Nanobody variants against a flavodoxin-like protein

An acidic surface is a demanding place to bind, because carboxylates are well solvated and need replacement partners when a binder displaces their water. The site here, on a flavodoxin-like domain-containing protein from Actinomycetota, combines an aspartate-rich loop with a helix bearing both glutamates and hydrophobic side chains. All structures and binding effects below are computed, and none has been checked experimentally.

Target sequence: MARLLIVHHTVSPATRQLLEAVLEGARDDDIEGVEVRAEAALSATASDLLGADAVVLGTPANIGYMSGALKVFFDTVFYPAQGATEGLPYALYVHGDDDASGAVRSVESIAKGMGWRRHRPPVTVTGRPAARDREACWELGAVTALAALERA

Starting nanobody (VHH): EVQLVESGGGLVQPGGSLRLSCAASGFTFILYRMGWFRQAPGQEREFVAWISQISGKTYYSDSAKGRFTISRDNAKNTVYLQMNSLKPEDTGVYFCAKSPRSGRYREESISWGQGTQVTVSS

The two are predicted to dock like this:
């Protein structure tokens, strides 16, 4: 059984909508053999990460950076996971009221330092999520669940 | 922006065979169920076959079972319908179909190609 871990900081109706779309994509009934586990960034552990075959990261972007909660996740797991998660496929979605590019750069910098592989371009949403944004998140979830199967 | 382009239709005698192709673009092909429908003049469009995105499970109408085979090539973003033992009642326009995405955030209906004519006559 492959495992997809979703580590998210969900603080608004907008971030909830994106998370829900990711979950529905990852749990598509034609994708068999994937256990989908969603953990709030402040609750996710190094053990959760070490058991994962792929990861989706979700964060708001309010001041040009990832959320503090997601940063705590990285601080918690960086050393325990060092060398053990090389090549781990990951994907990212970011929601901001304004510019999401700083949040994307901050996450990608850390993920690169951990040796993770960006499986798909990040989904960035500013303002109220449109149908297209939810579809992009659905696809992000589905394609990353497939990456978990491939790695497992 | 979704584009589905069918080819391979034509005129064939009863008992003959045809292979239809559908080239797909404008979406992430591997994530969607693909299928074929057909429409005879003056009739409603009817289901022929579906193939699932990942497992490759196939589903056929009663009239297609045993004679038609749907397949897909994810590397070429193409879906096929091999039609054997063709009968005059198989005559019609055959449409490639892309399913909507699953889940409660689905806001789309089936996407259709332009169609390719299949005519079975002696």

Numbering is sequential along each chain and follows no antibody scheme. Each variant is built on the running best and compared with it.

1. R101N changes a CDR3 arginine that rests against target E135 and W138. The substitution is predicted to improve binding and joins the running best. Asparagine keeps only the W138 contact, and binder L31 loses its own contact with that ring. The contacts do not explain the gain, though a compact side chain may fit more easily here.

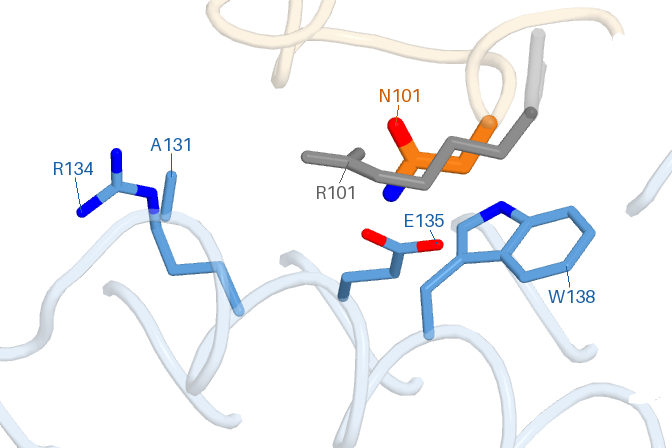
R101N beside target A131, R134, E135 and W138, with the old side chain gray, the new one orange and target residues blue. In every panel, a dashed line is a polar contact in that particular model; the description keeps to bonds found in a majority of the models.

2. S55N+R104S replaces a CDR2 serine that hydrogen bonds to target D30 through both backbone and side chain, and a CDR3 arginine paired with target E20. Predicted binding is weaker, so neither is kept. N55 only grazes target D30 and E32, S104 has no stable partner, and binder S52, Q53 and I54 lose hydrogen bonds to D30. Either the disturbed CDR2 network or the missing salt bridge could be responsible.

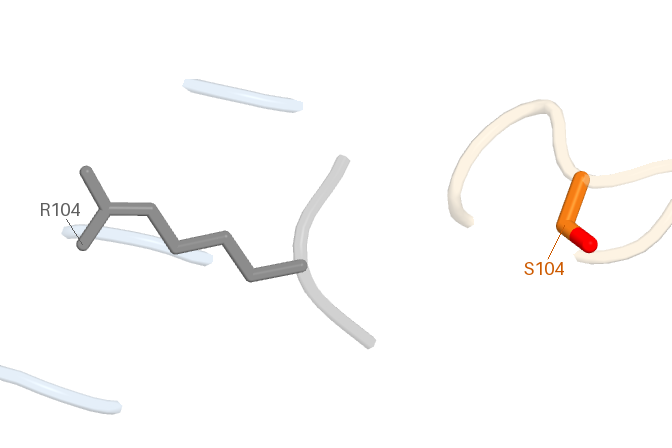
R104S, with the old binder laid onto the new pose and no target residue near enough to draw.

3. Y105S removes a CDR3 tyrosine that lies against target A21 and R134 and hydrogen bonds to the backbone of target Q17. The variant comes out behind in the prediction, and tyrosine stays. The serine cannot be placed reliably, so loss of the ring's reach and packing is only a tentative explanation.

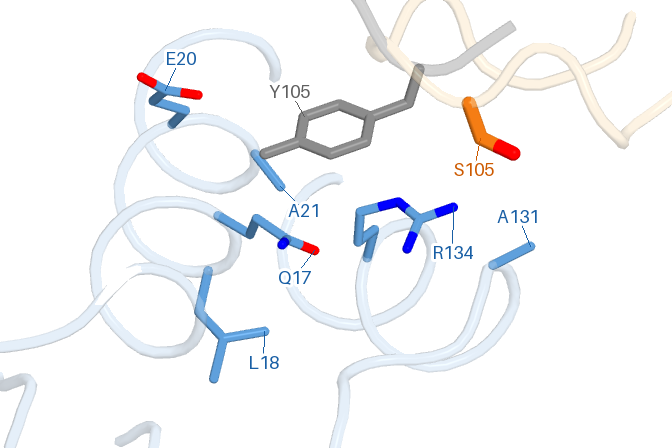
Y105S with target Q17, L18, E20, A21, A131 and R134.

4. G103H adds a side chain to a CDR3 glycine that just brushes target E24. This is predicted to impair binding and is dropped. Histidine finds no lasting contact. The loop may need glycine's backbone freedom, although the contacts alone do not show that.

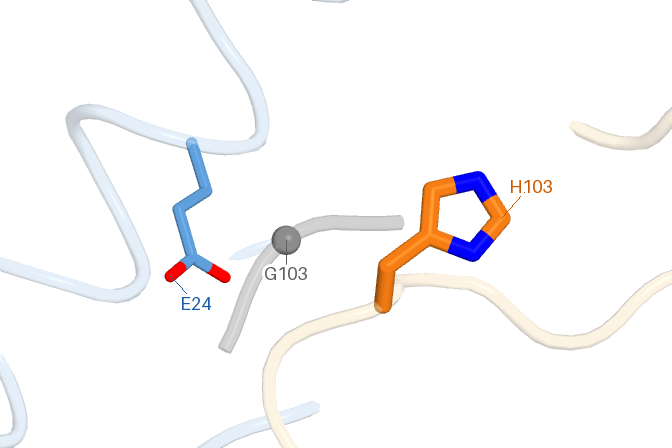
G103H near target E24.

5. S55V puts a branched, nonpolar residue in place of the CDR2 serine bonded to target D30. The variant is predicted to bind worse and is set aside. Its modeled position is uncertain, but valine has no hydroxyl to offer the carboxylate, which plausibly matters.

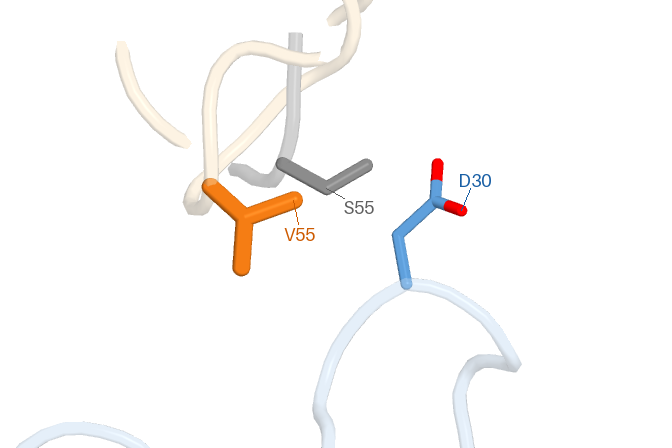
S55V beside target D30.

6. S55D exchanges the same serine, with its two hydrogen bonds to target D30, for an acid. The substitution is predicted to be damaging, so serine remains. D55 makes no consistent contact, and binder S52 loses its bond to D30, although binder Q53 gains one. Charge repulsion may contribute, but the results with valine and, less directly, asparagine suggest a preference for a small hydroxyl donor.

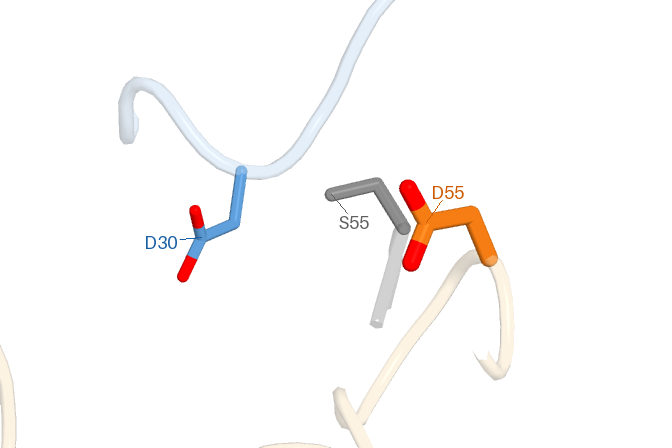
S55D beside target D30.

7. T28Q lengthens a CDR1 residue that hydrogen bonds to target E139. Predicted binding is weaker, and threonine is retained. Glutamine bonds to target R120 instead, and a salt bridge between binder K57 and target E32 disappears. The shorter threonine probably holds its donor at a better distance from the helix glutamate.

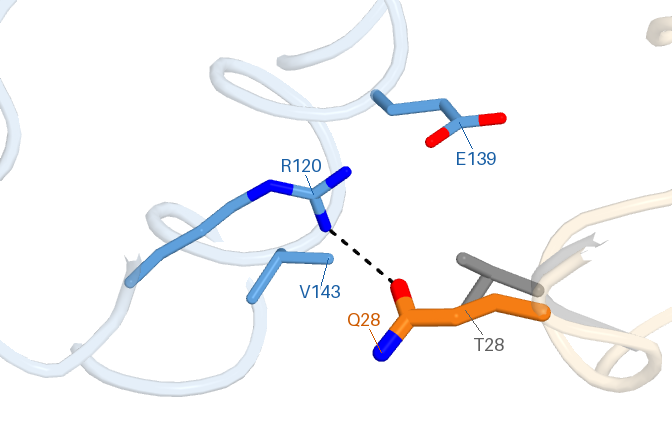
T28Q with target R120, E139 and V143.

8. L31V+R106P alters a CDR1 leucine touching target E139 and A142, along with a CDR3 arginine that has no regular partner. The pair comes out far ahead in the prediction and is carried forward. V31 nestles among target W138, A142, V143 and L146, while binder T28 and Y32 gain packing along the same helix. The smaller valine may let CDR1 sit closer. P106 makes no stable contact but could stiffen CDR3, so the credit cannot be assigned to either alone.

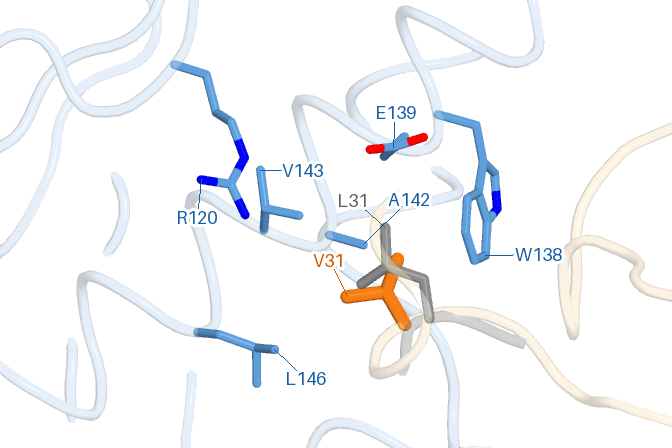
L31V among target R120, W138, E139, A142, V143 and L146.

9. S102R replaces a CDR3 serine that hydrogen bonds to target D28, W138 and the backbone of E24. The variant is predicted to bind worse and is not kept. Arginine holds none of these bonds. Its charge complements the surface, but it is probably too long for the space serine occupies.

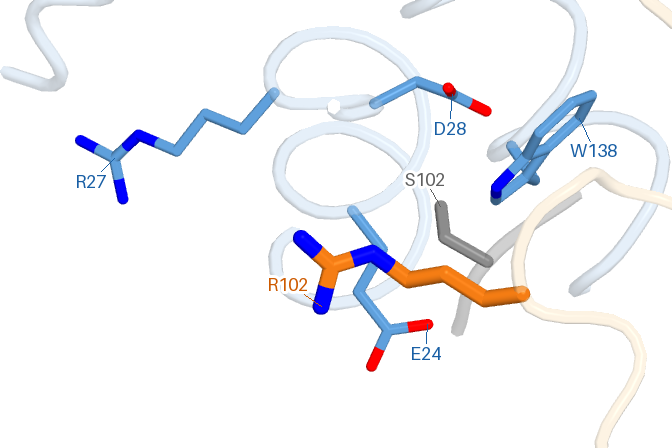
S102R with target E24, R27, D28 and W138.

10. S102D places a short acid at that serine's position among target E24, D28 and W138. Predicted binding is much weaker, leaving the running best unchanged. The serine's hydrogen bonds vanish, and the new carboxylate sits close to target E24. Repulsion added to the lost bonds would explain why aspartate fares worse than arginine.

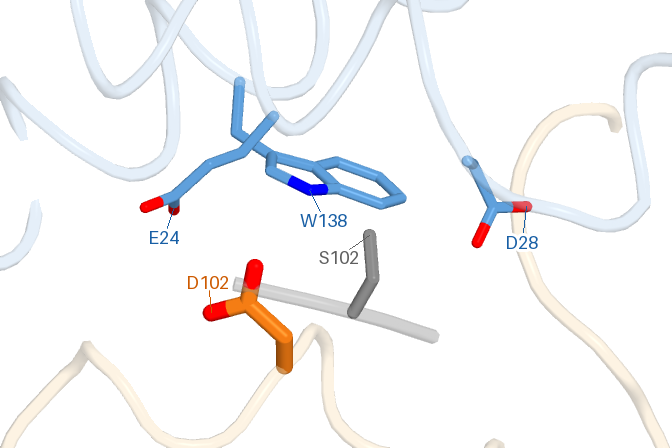
S102D with target E24, D28 and W138.

11. N101Y enlarges the CDR3 asparagine, which by now touches and hydrogen bonds to target D28. This is predicted to impair binding, and asparagine stays. Tyrosine spreads across target D28, D29 and D30 without the hydrogen bond. Binder S102 loses bonds to target E24 and D28, and binder R104 loses a salt bridge to E24. As with the original arginine, bulk seems unwelcome here.

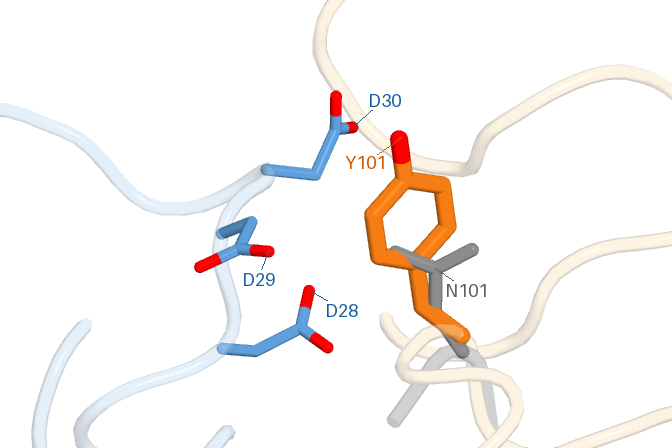
N101Y with target D28, D29 and D30.

12. S109K puts a positive charge on a CDR3 position that only skims target E135. The variant comes out far behind in the prediction and is discarded. Lysine finds no steady partner, while binder P100 loses contact with target E135 and binder N101 with target D28. An indirect shift of CDR3 is a plausible cause.

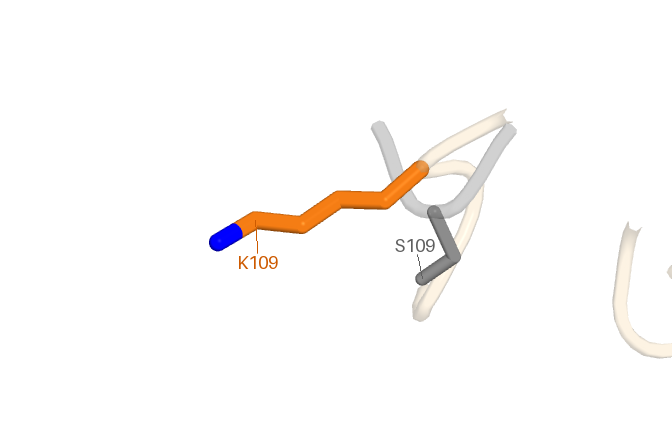
S109K, with the old binder superimposed on the new pose and no target residue close enough to show.

13. N101R+G103H changes both the asparagine bonded to target D28 and the glycine lightly touching target E24. Together they are predicted to be strongly damaging, and neither is adopted. R101 makes only glancing contact with target D28 and W138, as does H103 with E24, and binder S102 between them loses its bonds to E24 and D28. Both larger residues are also disfavored in single comparisons, so both probably contribute.

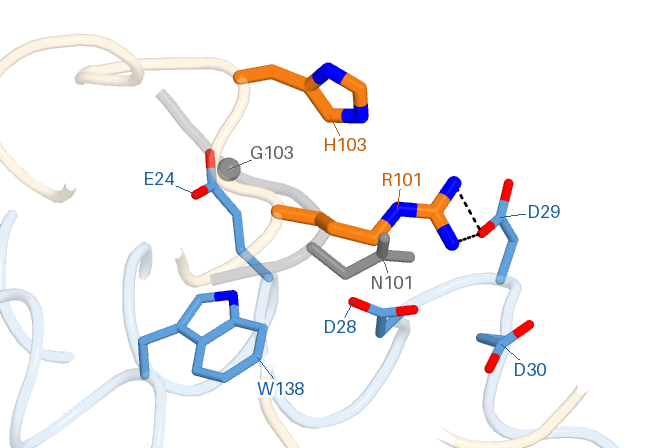
N101R+G103H with target E24, D28, D29, D30 and W138.

14. Q53G strips the side chain from a CDR2 glutamine that hydrogen bonds to target D28, leans on target D30 and also bonds to it through the backbone. Predicted binding is stronger, and glycine enters the running best. The backbone bond survives and binder I54 regains contact with target L146, although binder S52 and S102 each lose a hydrogen bond. Glycine may let the turn settle more comfortably against the target.

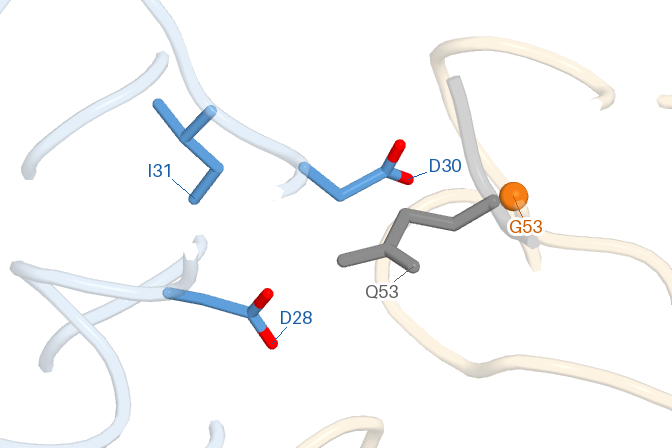
Q53G with target D28, D30 and I31.

15. P100N+S109Y replaces a CDR3 proline lying against target E135 and W138, and the serine at the edge of E135. The variant is predicted to bind better and is kept. N100 retains the W138 contact, while Y109 has no persistent partner. Binder R33 gains salt bridges to target D28 and D29, binder S52 recovers its bond to D30, and binder N101 lets go of D28. The benefit may come from this rearrangement, but neither substitution is tested alone.

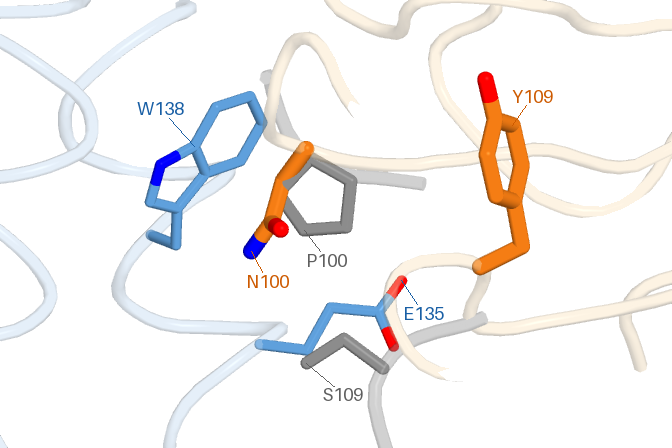
P100N+S109Y with target E135 and W138.

The best design overall is variant 15, carrying L31V+Q53G+P100N+R101N+R106P+S109Y. It is predicted to bind far better than the start, and its interface is modeled with confidence.

Final sequence: EVQLVESGGGLVQPGGSLRLSCAASGFTFIVYRMGWFRQAPGQEREFVAWISGISGKTYYSDSAKGRFTISRDNAKNTVYLQMNSLKPEDTGVYFCAKSNNSGRYPEEYISWGQGTQVTVSS

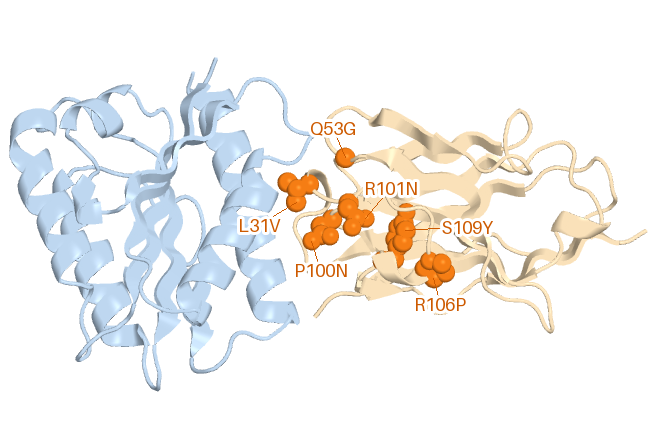
The final complex, with the target pale blue, the binder pale orange and side chains that differ from the start as orange spheres.

Against the target helix, the predictions favor a closely fitted CDR1: a short hydroxyl residue at binder position 28 for target R120 and E139, and, on the evidence of a paired substitution, a small hydrophobe at 31 for W138 and A142. Binder Y32 hydrogen bonds to target E135 and E139, binder K98 pairs with E135, and binder N100 rests on W138. At the acidic loop, they favor a CDR2 that surrounds target D30 with backbone and hydroxyl donors, using serines at 52 and 55 and glycine at 53. Binder I54 covers target I31 and L146, while binder R33 pairs with D28 and D29.

In CDR3, the predictions prefer compact N101, S102 and G103, and tyrosine over serine at 105, although none is among the final model's main contacts. They disfavor bulk at 101 to 103 and acids at 55 or 102. Simply adding positive charge is not favored either: arginine at 101 or 102 and lysine at 109 form no salt bridge, and each weakens predicted binding despite the acidic surface.